# Side-chain substitutions in a minibinder against a universal stress protein

The target was a universal stress protein, or one domain of it: MTMKDYRTIVVGTDGSELAEPVVARAAWLAVRDDADLVVVCAFAELSRRTEAMNVATLGGDTRTGQVLGREAAAVALDKAMAIARAEGATVSAALLVDGEPSKVLIATAEERAADLVVLGAIHDRSLADRLLGTVATEVTKRATCDVLVVRPTDDKGDLEVPEDAP

The starting design was a minibinder of 90 residues: SPLYDFTGKTVIIFIFRYDPKRRVWELVRELAYPSPGVNLRISKDYDDIDLEFNTKGLNPGDEYDAFIFVYDVSDPRNPVLILSTPVRLQ

Here is the predicted structure of the unmutated complex.
């Protein structure tokens, strides 16, 4: 058998609870293979017209009101970095990228010479367990490296408690 | 102007560098405050933010943003304050 360890793993996150086990799985794999982990959050700049529609839809309940796309993406990266560190992974890059999520993941994988892309099967918990979301479908079809699609779980992941210096 | 009181708070600061060709913000610093070499002052109205940190290896000609996450020590998962500001290197 000449199967080789992954060297560079790209993981996508949107900061949702559904993204937490996805990041944890990617970080766990990165530790096992001694791989670099690239964490990426795709975001969209809001147009004036799109911004008005999103306010009405979202309810605007983040920090003092509406969070713009890049600020929400920064929060998503903060959460993902905490998860990756709890797993012990080496994060070689953490990126906020303006663009459509599937295109961002594919482009990031190419630019970073990634040999694995990790993403969630669905982005909305209301979907049936066996559905595959649009982002996962497009990345699986178009990526030129391995793709790992992580399904949602009902279990809370165990959080690693930071160890005091004993 | 009175200053924000960090008593009972922990602070994480992300510094992102922008690549305008690829439209990518890359994380280049993750800082804790207080810590050696990191100074942070915020006015209570959030209009004035002074941040000092080690810029070794960073190109002053690049565009940078800082994101400042403030947590209550009793709840490290939910920030009580999130601020962002452009950063110009000296």
């Amino acid at each position: 058998m000449t199967m080789k360890d992954y060297r560079t793993i790209v993981v996508g996150t949107d900061g949702s609870e559904l993204a937490e086990p996805v990041v944890a799985r990617a970080a766990w794999l990165a530790v096992r293979d001694d791989a670099d982990l690239v964490v990426v959050c795709a975001f969209a700049e809001l147009s004036r017209r799109t911004e008005a529609m999103n306010v009405a839809t979202l309810g605007g309940d983040t920090r003092t009101g509406q969070v713009l796309g890049r600020e929400a993406a920064a929060v998503a990266l903060d959460k993902a970095m905490a998860i990756a560190r709890a797993e012990g992974a080496t994060v070689s890059a953490a990126l906020l990228v303006d663009g459509e999520p599937s295109k961002v993941l594919i482009a990031t994988a190419e630019e970073r010479a990634a040999d694995l892309v990790v993403l969630g099967a669905i982005h909305d918990r209301s979907l049936a367990d066996r559905l595959l979301g649009t982002v996962a479908t497009e990345v699986t079809k178009r990526a030129t490296c391995d793709v790992l699609v992580v399904r949602p779980t009902d279990d809370k992941g165990d959080l690693e408690v930071p160890e005091d210096a004993p | 102007s009175p200053l924000y009181d960090f008593t009972g708070k922990t602070v994480i600061i992300f510094i992102f560098r922008y690549d305008p060709k690829r439209r990518v913000w890359e994380l280049v610093r993750e800082l804790a405050y207080p810590s050696p070499g990191v100074n942070l002052r915020i006015s209570k109205d959030y209009d004035d933010i002074d941040l000092e940190f080690n810029t070794k290896g960073l190109n002053p000609g690049d565009e940078y943003d800082a994101f400042i996450f403030v947590y209550d020590v009793s709840d490290p998962r939910n920030p009580v304050l999130i601020l962002s500001t452009p950063v110009r290197l000296q």

The site combined an exposed strand of the target with a neighbouring helix. Binder strand 2 paired with the backbone of target Ala94 and Leu96, while strands 1 and 5 faced the helix, where nonpolar Ala74, Val75 and Leu77 lay among charged Arg70, Glu71 and Asp78. All structures and effects on binding described here were computed by a predictive model, not measured.

## 1. Glu26Tyr

Glu26Tyr, in binder strand 2, was predicted to impair binding severely. The glutamate had rested against target Leu95 and formed a salt bridge with Arg112. Tyrosine, uncharged and bulkier, only grazed target Ala94 and Leu95, suggesting that its ring could replace neither interaction.

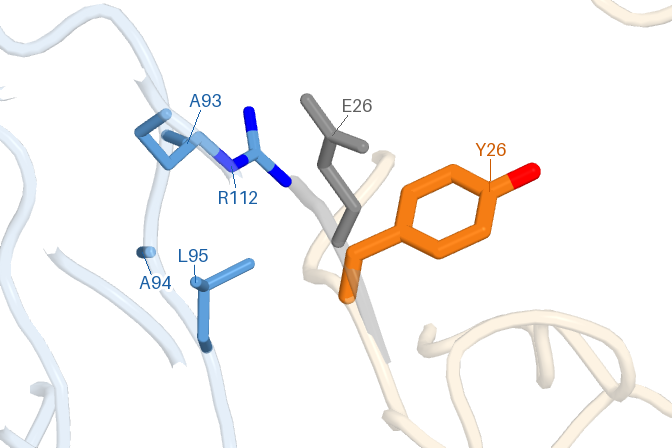
Glu26Tyr is shown with the old side chain in gray, the new one in orange, and target Ala93, Ala94, Leu95 and Arg112 in blue. Here and below, any dashes link polar atoms that lie close in one sampled model; the discussion ignores those that don't recur across predictions.

## 2. Glu26Lys

The charge reversal Glu26Lys was predicted to be deleterious. The binder adopted a different pose, in which lysine merely brushed target Glu100 and the contacts with Leu95 and Arg112 were gone. Repulsion from the arginine may have contributed.

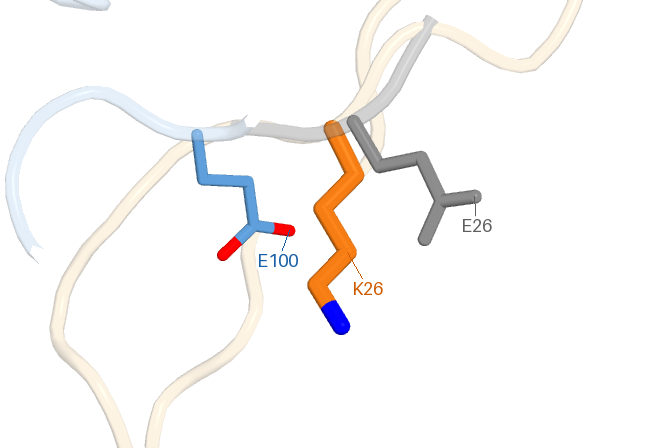
Glu26Lys appears near target Glu100, with the old binder laid onto the new pose.

## 3. Glu26Met

Glu26Met was predicted to be strongly deleterious. The binder could not be placed reliably, leaving the methionine's contacts unknown, although an uncharged side chain could not have preserved the salt bridge to target Arg112. The starting sequence remained the working design.

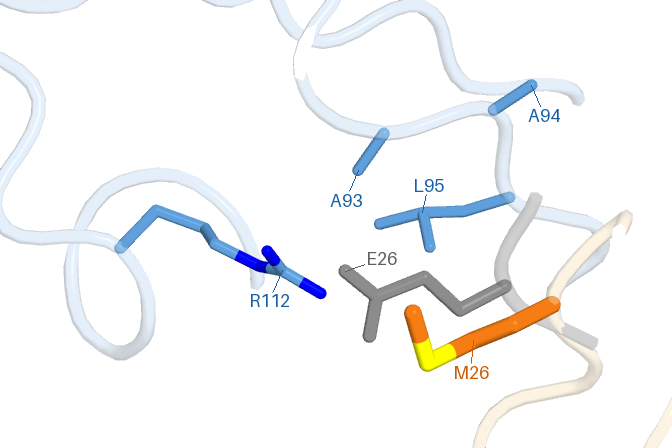
Glu26Met is drawn with target Ala93, Ala94, Leu95 and Arg112.

## 4. Ile82Val

In binder strand 6, Ile82Val was predicted to improve binding. The pose shifted as the side chain lost one carbon, but both residues made only marginal contact with target Val75, so the contacts did not explain the gain. Val82 entered the working design.

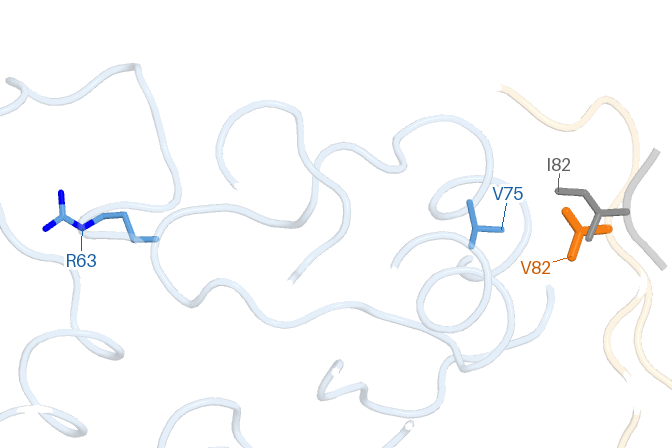
Ile82Val is shown with target Arg63 and Val75.

## 5. Phe69Met

Phe69Met, in binder strand 5, was predicted to impair binding greatly. The ring had covered target Ala74 and Val75, whereas methionine lay against Glu71 and Ala74 in a shifted pose. Binder Phe16 gained contact with target Ala74, but the losses included the salt bridge from binder Asp65 to target Arg70. A flexible chain apparently positioned the binder less well than the flat ring.

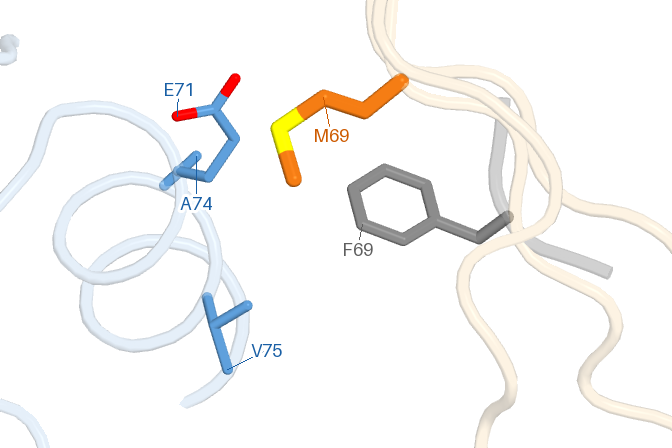
Phe69Met appears with target Glu71, Ala74 and Val75, the old binder superimposed on the new pose.

## 6. Phe69Leu

The substitution Phe69Leu was predicted to be highly deleterious. Leucine met target Glu71 instead of Ala74 and Val75. The pose shifted, and binder Glu26 and Asp65 lost their salt bridges to target Arg112 and Arg70. Hydrophobicity alone seemed insufficient here, and Phe69 stayed.

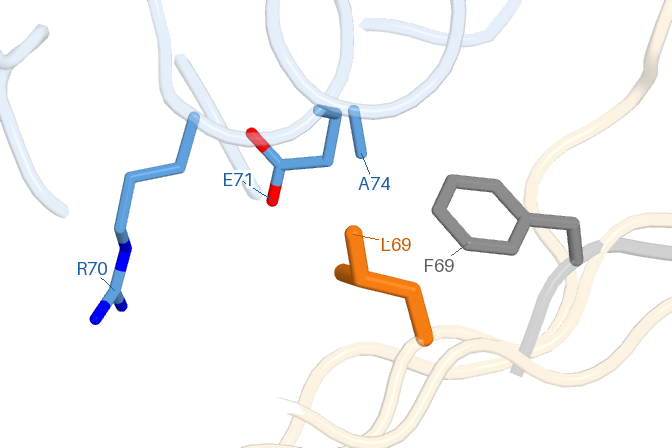
Phe69Leu appears with target Arg70, Glu71 and Ala74, the old binder superimposed on the new pose.

## 7. Val82Lys

With Val82Lys, binding was predicted to be impaired. The pose shifted, and lysine made fuller contact with target Val75 than valine had. The extra contact brought no advantage, perhaps because this position favored a small side chain, valine being the smallest of the three compared.

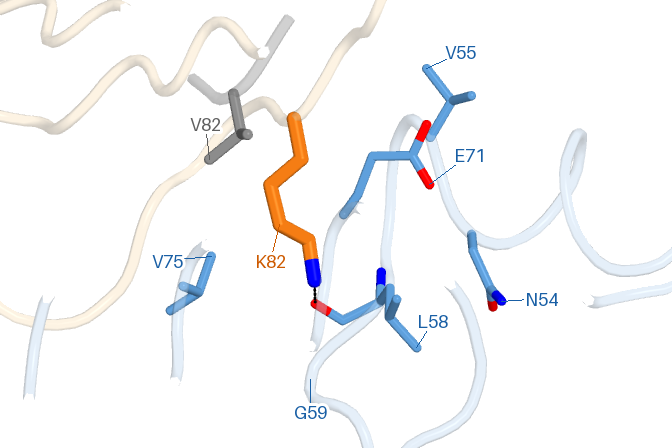
Val82Lys is shown with target residues including Leu58, Glu71 and Val75.

## 8. Ile12Lys

Ile12Lys, in binder strand 1, was predicted to be beneficial. Isoleucine had made no consistent contact, but the longer, positively charged lysine lay against target Asp78 and formed a salt bridge with it, the likely source of the gain. In addition, binder Asn78 hydrogen-bonded to target Lys79, and binder Pro79 settled against target Val75. The working design now carried Lys12 and Val82.

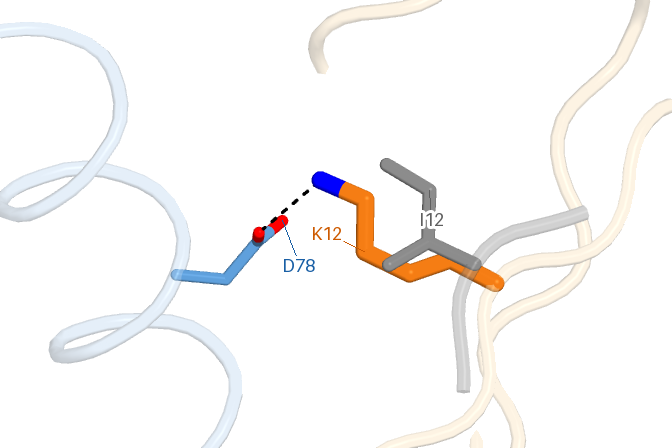
Ile12Lys is drawn with target Asp78.

## 9. Glu30His

In binder strand 2, Glu30His was predicted to impair binding. A salt bridge with target Arg85 dwindled to a glancing contact, and binder Asn78 lost its hydrogen bond to target Lys79. Lacking a negative charge, histidine was presumably a poorer partner for arginine.

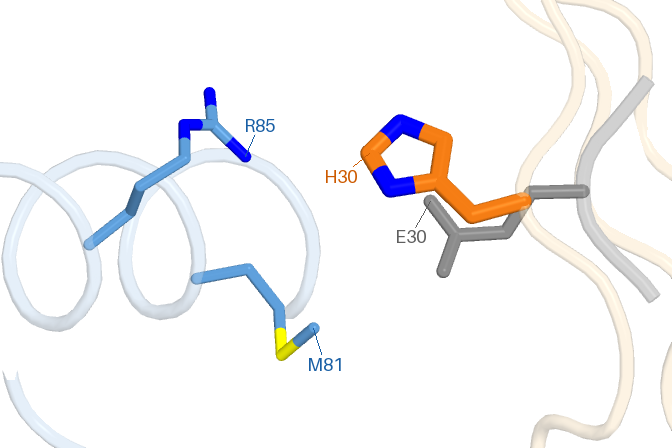
Glu30His is shown with target Met81 and Arg85.

## 10. Arg23Tyr

Arg23Tyr, also in strand 2, was predicted to be neutral. Tyrosine gave up the arginine's packing against target Asp98 but kept the hydrogen bond between their backbones. That bond requires no particular side chain, which may explain the tolerance. The working design retained Arg23.

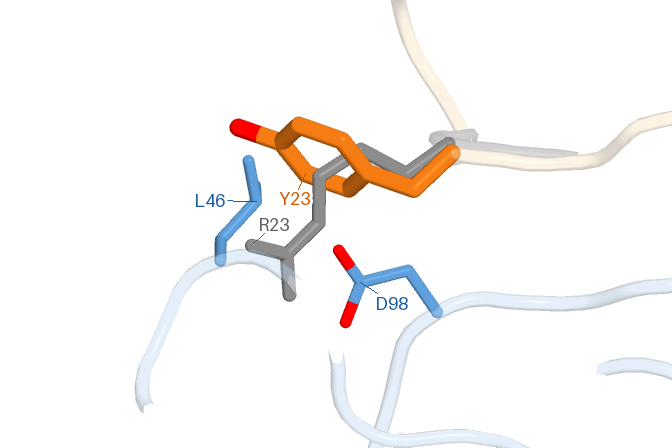
Arg23Tyr appears with target Leu46 and Asp98.

## 11. Lys12His

The design carrying Lys12His was predicted to have impaired binding. Histidine hydrogen-bonded to target Asp78 but lacked the lysine's packing and salt bridge, and the bond from binder Asn78 to target Lys79 disappeared. Reach and a full positive charge seemed to matter more than polarity alone.

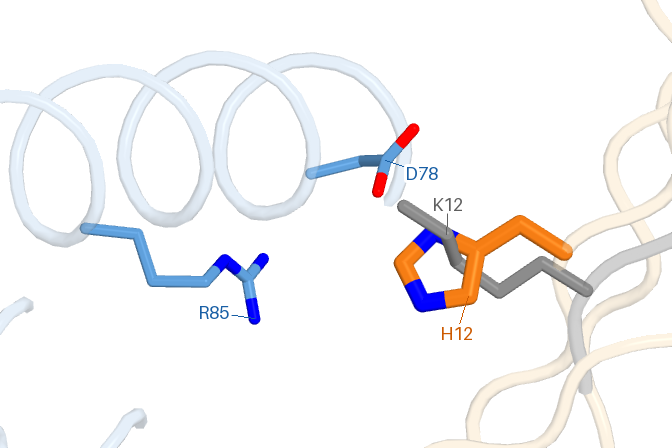
Lys12His is drawn with target Asp78 and Arg85.

## 12. Phe69Trp

Phe69Trp was predicted to be deleterious. The larger ring kept target Ala74 but exchanged Val75 for Asp78. Binder Tyr71, Arg77 and Asn78 lost their polar links to target Asp78, Glu20 and Lys79, respectively. Like methionine and leucine, tryptophan had relinquished Val75, suggesting that phenylalanine best matched the shape of this patch.

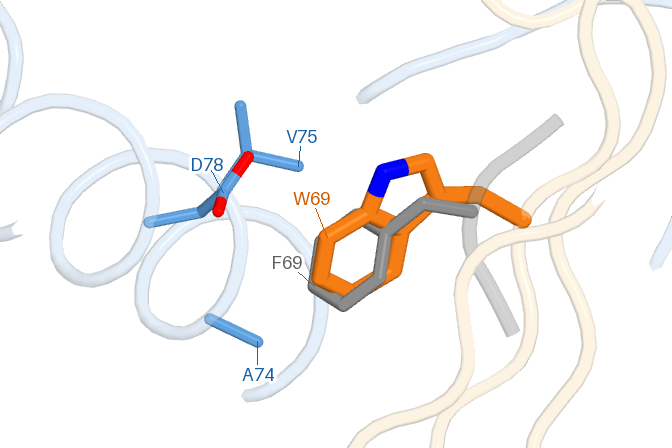
Phe69Trp is shown with target Ala74, Val75 and Asp78.

## 13. Trp25Pro

Trp25Pro, in binder strand 2, was predicted to impair binding severely. Tryptophan had nestled against target Phe43, Arg70 and Leu96, whereas proline retained only the backbone hydrogen bond to Leu96. Binder Arg22 also parted from target Glu111, although binder Ser84 gained packing against target Glu71. Both the loss of the broad indole surface and proline's poor fit to strand geometry could have contributed.

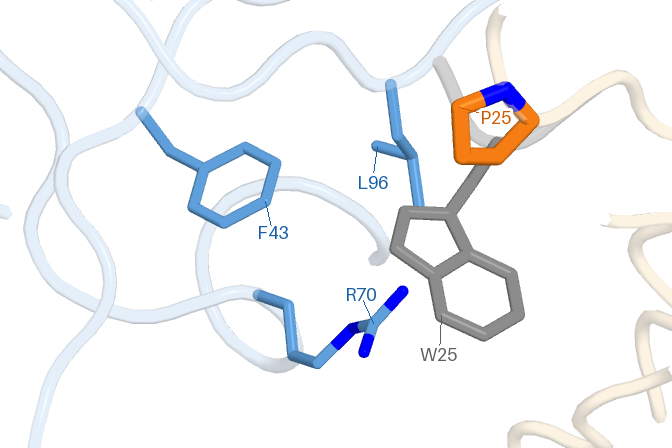
Trp25Pro appears with target Phe43, Arg70 and Leu96.

## 14. Phe14Met

In binder strand 1, Phe14Met was predicted to be neutral. Methionine leaned on target Asp78 as phenylalanine had, implying that this contact did not require an aromatic ring. The substitution was not carried forward.

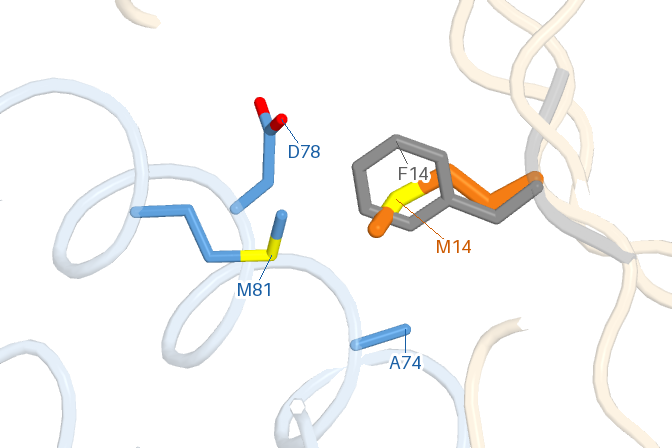
Phe14Met is drawn with target Ala74, Asp78 and Met81.

## 15. Phe67Arg

Phe67Arg, in binder strand 5, was predicted to leave binding essentially unchanged. Arginine preserved the packing against target Arg70, Glu71 and Ala74, perhaps through its aliphatic stem. This apparently sufficed despite the like charge of Arg70 nearby and the loss of hydrogen bonds from binder Asn78 and Ser84. The working design stayed as it was.

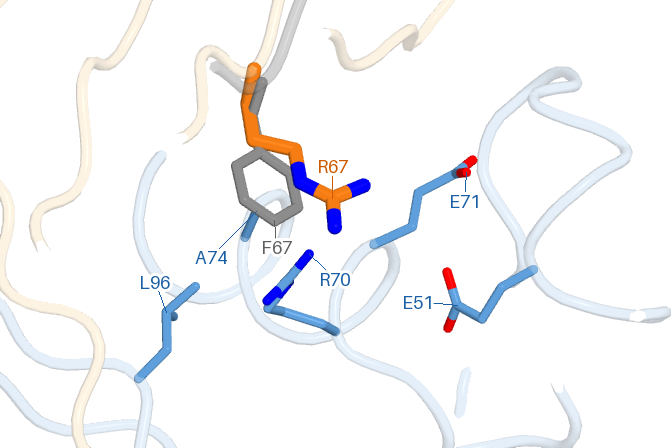
Phe67Arg is shown with target Glu51, Arg70, Glu71, Ala74 and Leu96.

## 16. Phe67Ile

The substitution Phe67Ile was predicted to be beneficial. Isoleucine kept the contacts with target Arg70 and Ala74 while releasing Glu71, and binder Asp65 gained packing against Arg70. The compact, branched side chain, well suited to a strand, may have let these neighbours fit more closely. Ile67 joined the working design.

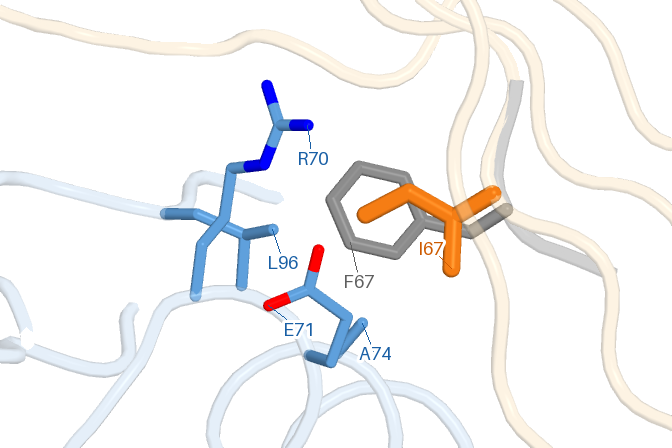
Phe67Ile appears with target Arg70, Glu71, Ala74 and Leu96.

## What the target wanted from a binder

The best design overall combined Ile12Lys, Phe67Ile and Ile82Val, and was predicted to bind far better than the start, with a confidently modelled interface.

Its sequence was: SPLYDFTGKTVKIFIFRYDPKRRVWELVRELAYPSPGVNLRISKDYDDIDLEFNTKGLNPGDEYDAIIFVYDVSDPRNPVLVLSTPVRLQ

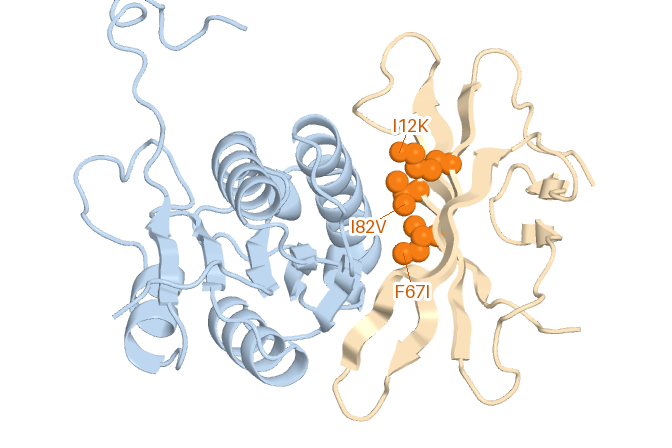
The final complex is shown with the target in pale blue, the binder in pale orange and the side chains that differ from the start as orange spheres.

Along the target strand, the predictions favored backbone pairing through binder positions 23, 25 and 27, supported by a large ring at Trp25. They also favored complementary charges: binder Glu26 opposite target Arg112, binder Glu30 opposite target Arg85, and binder Lys12 opposite target Asp78. Against the helix, the preferred binder residues were nonpolar and of particular sizes, with phenylalanine at 69 covering target Ala74 and Val75, isoleucine at 67 and valine at 82.

Binder positions 14 and 23 each tolerated the one alternative tried. The changes to avoid, according to the predictions, were removing or reversing the paired charges at 12, 26 and 30, placing proline at 25, lengthening the side chain at 82, and exchanging Phe69 for either an aliphatic chain or a larger ring.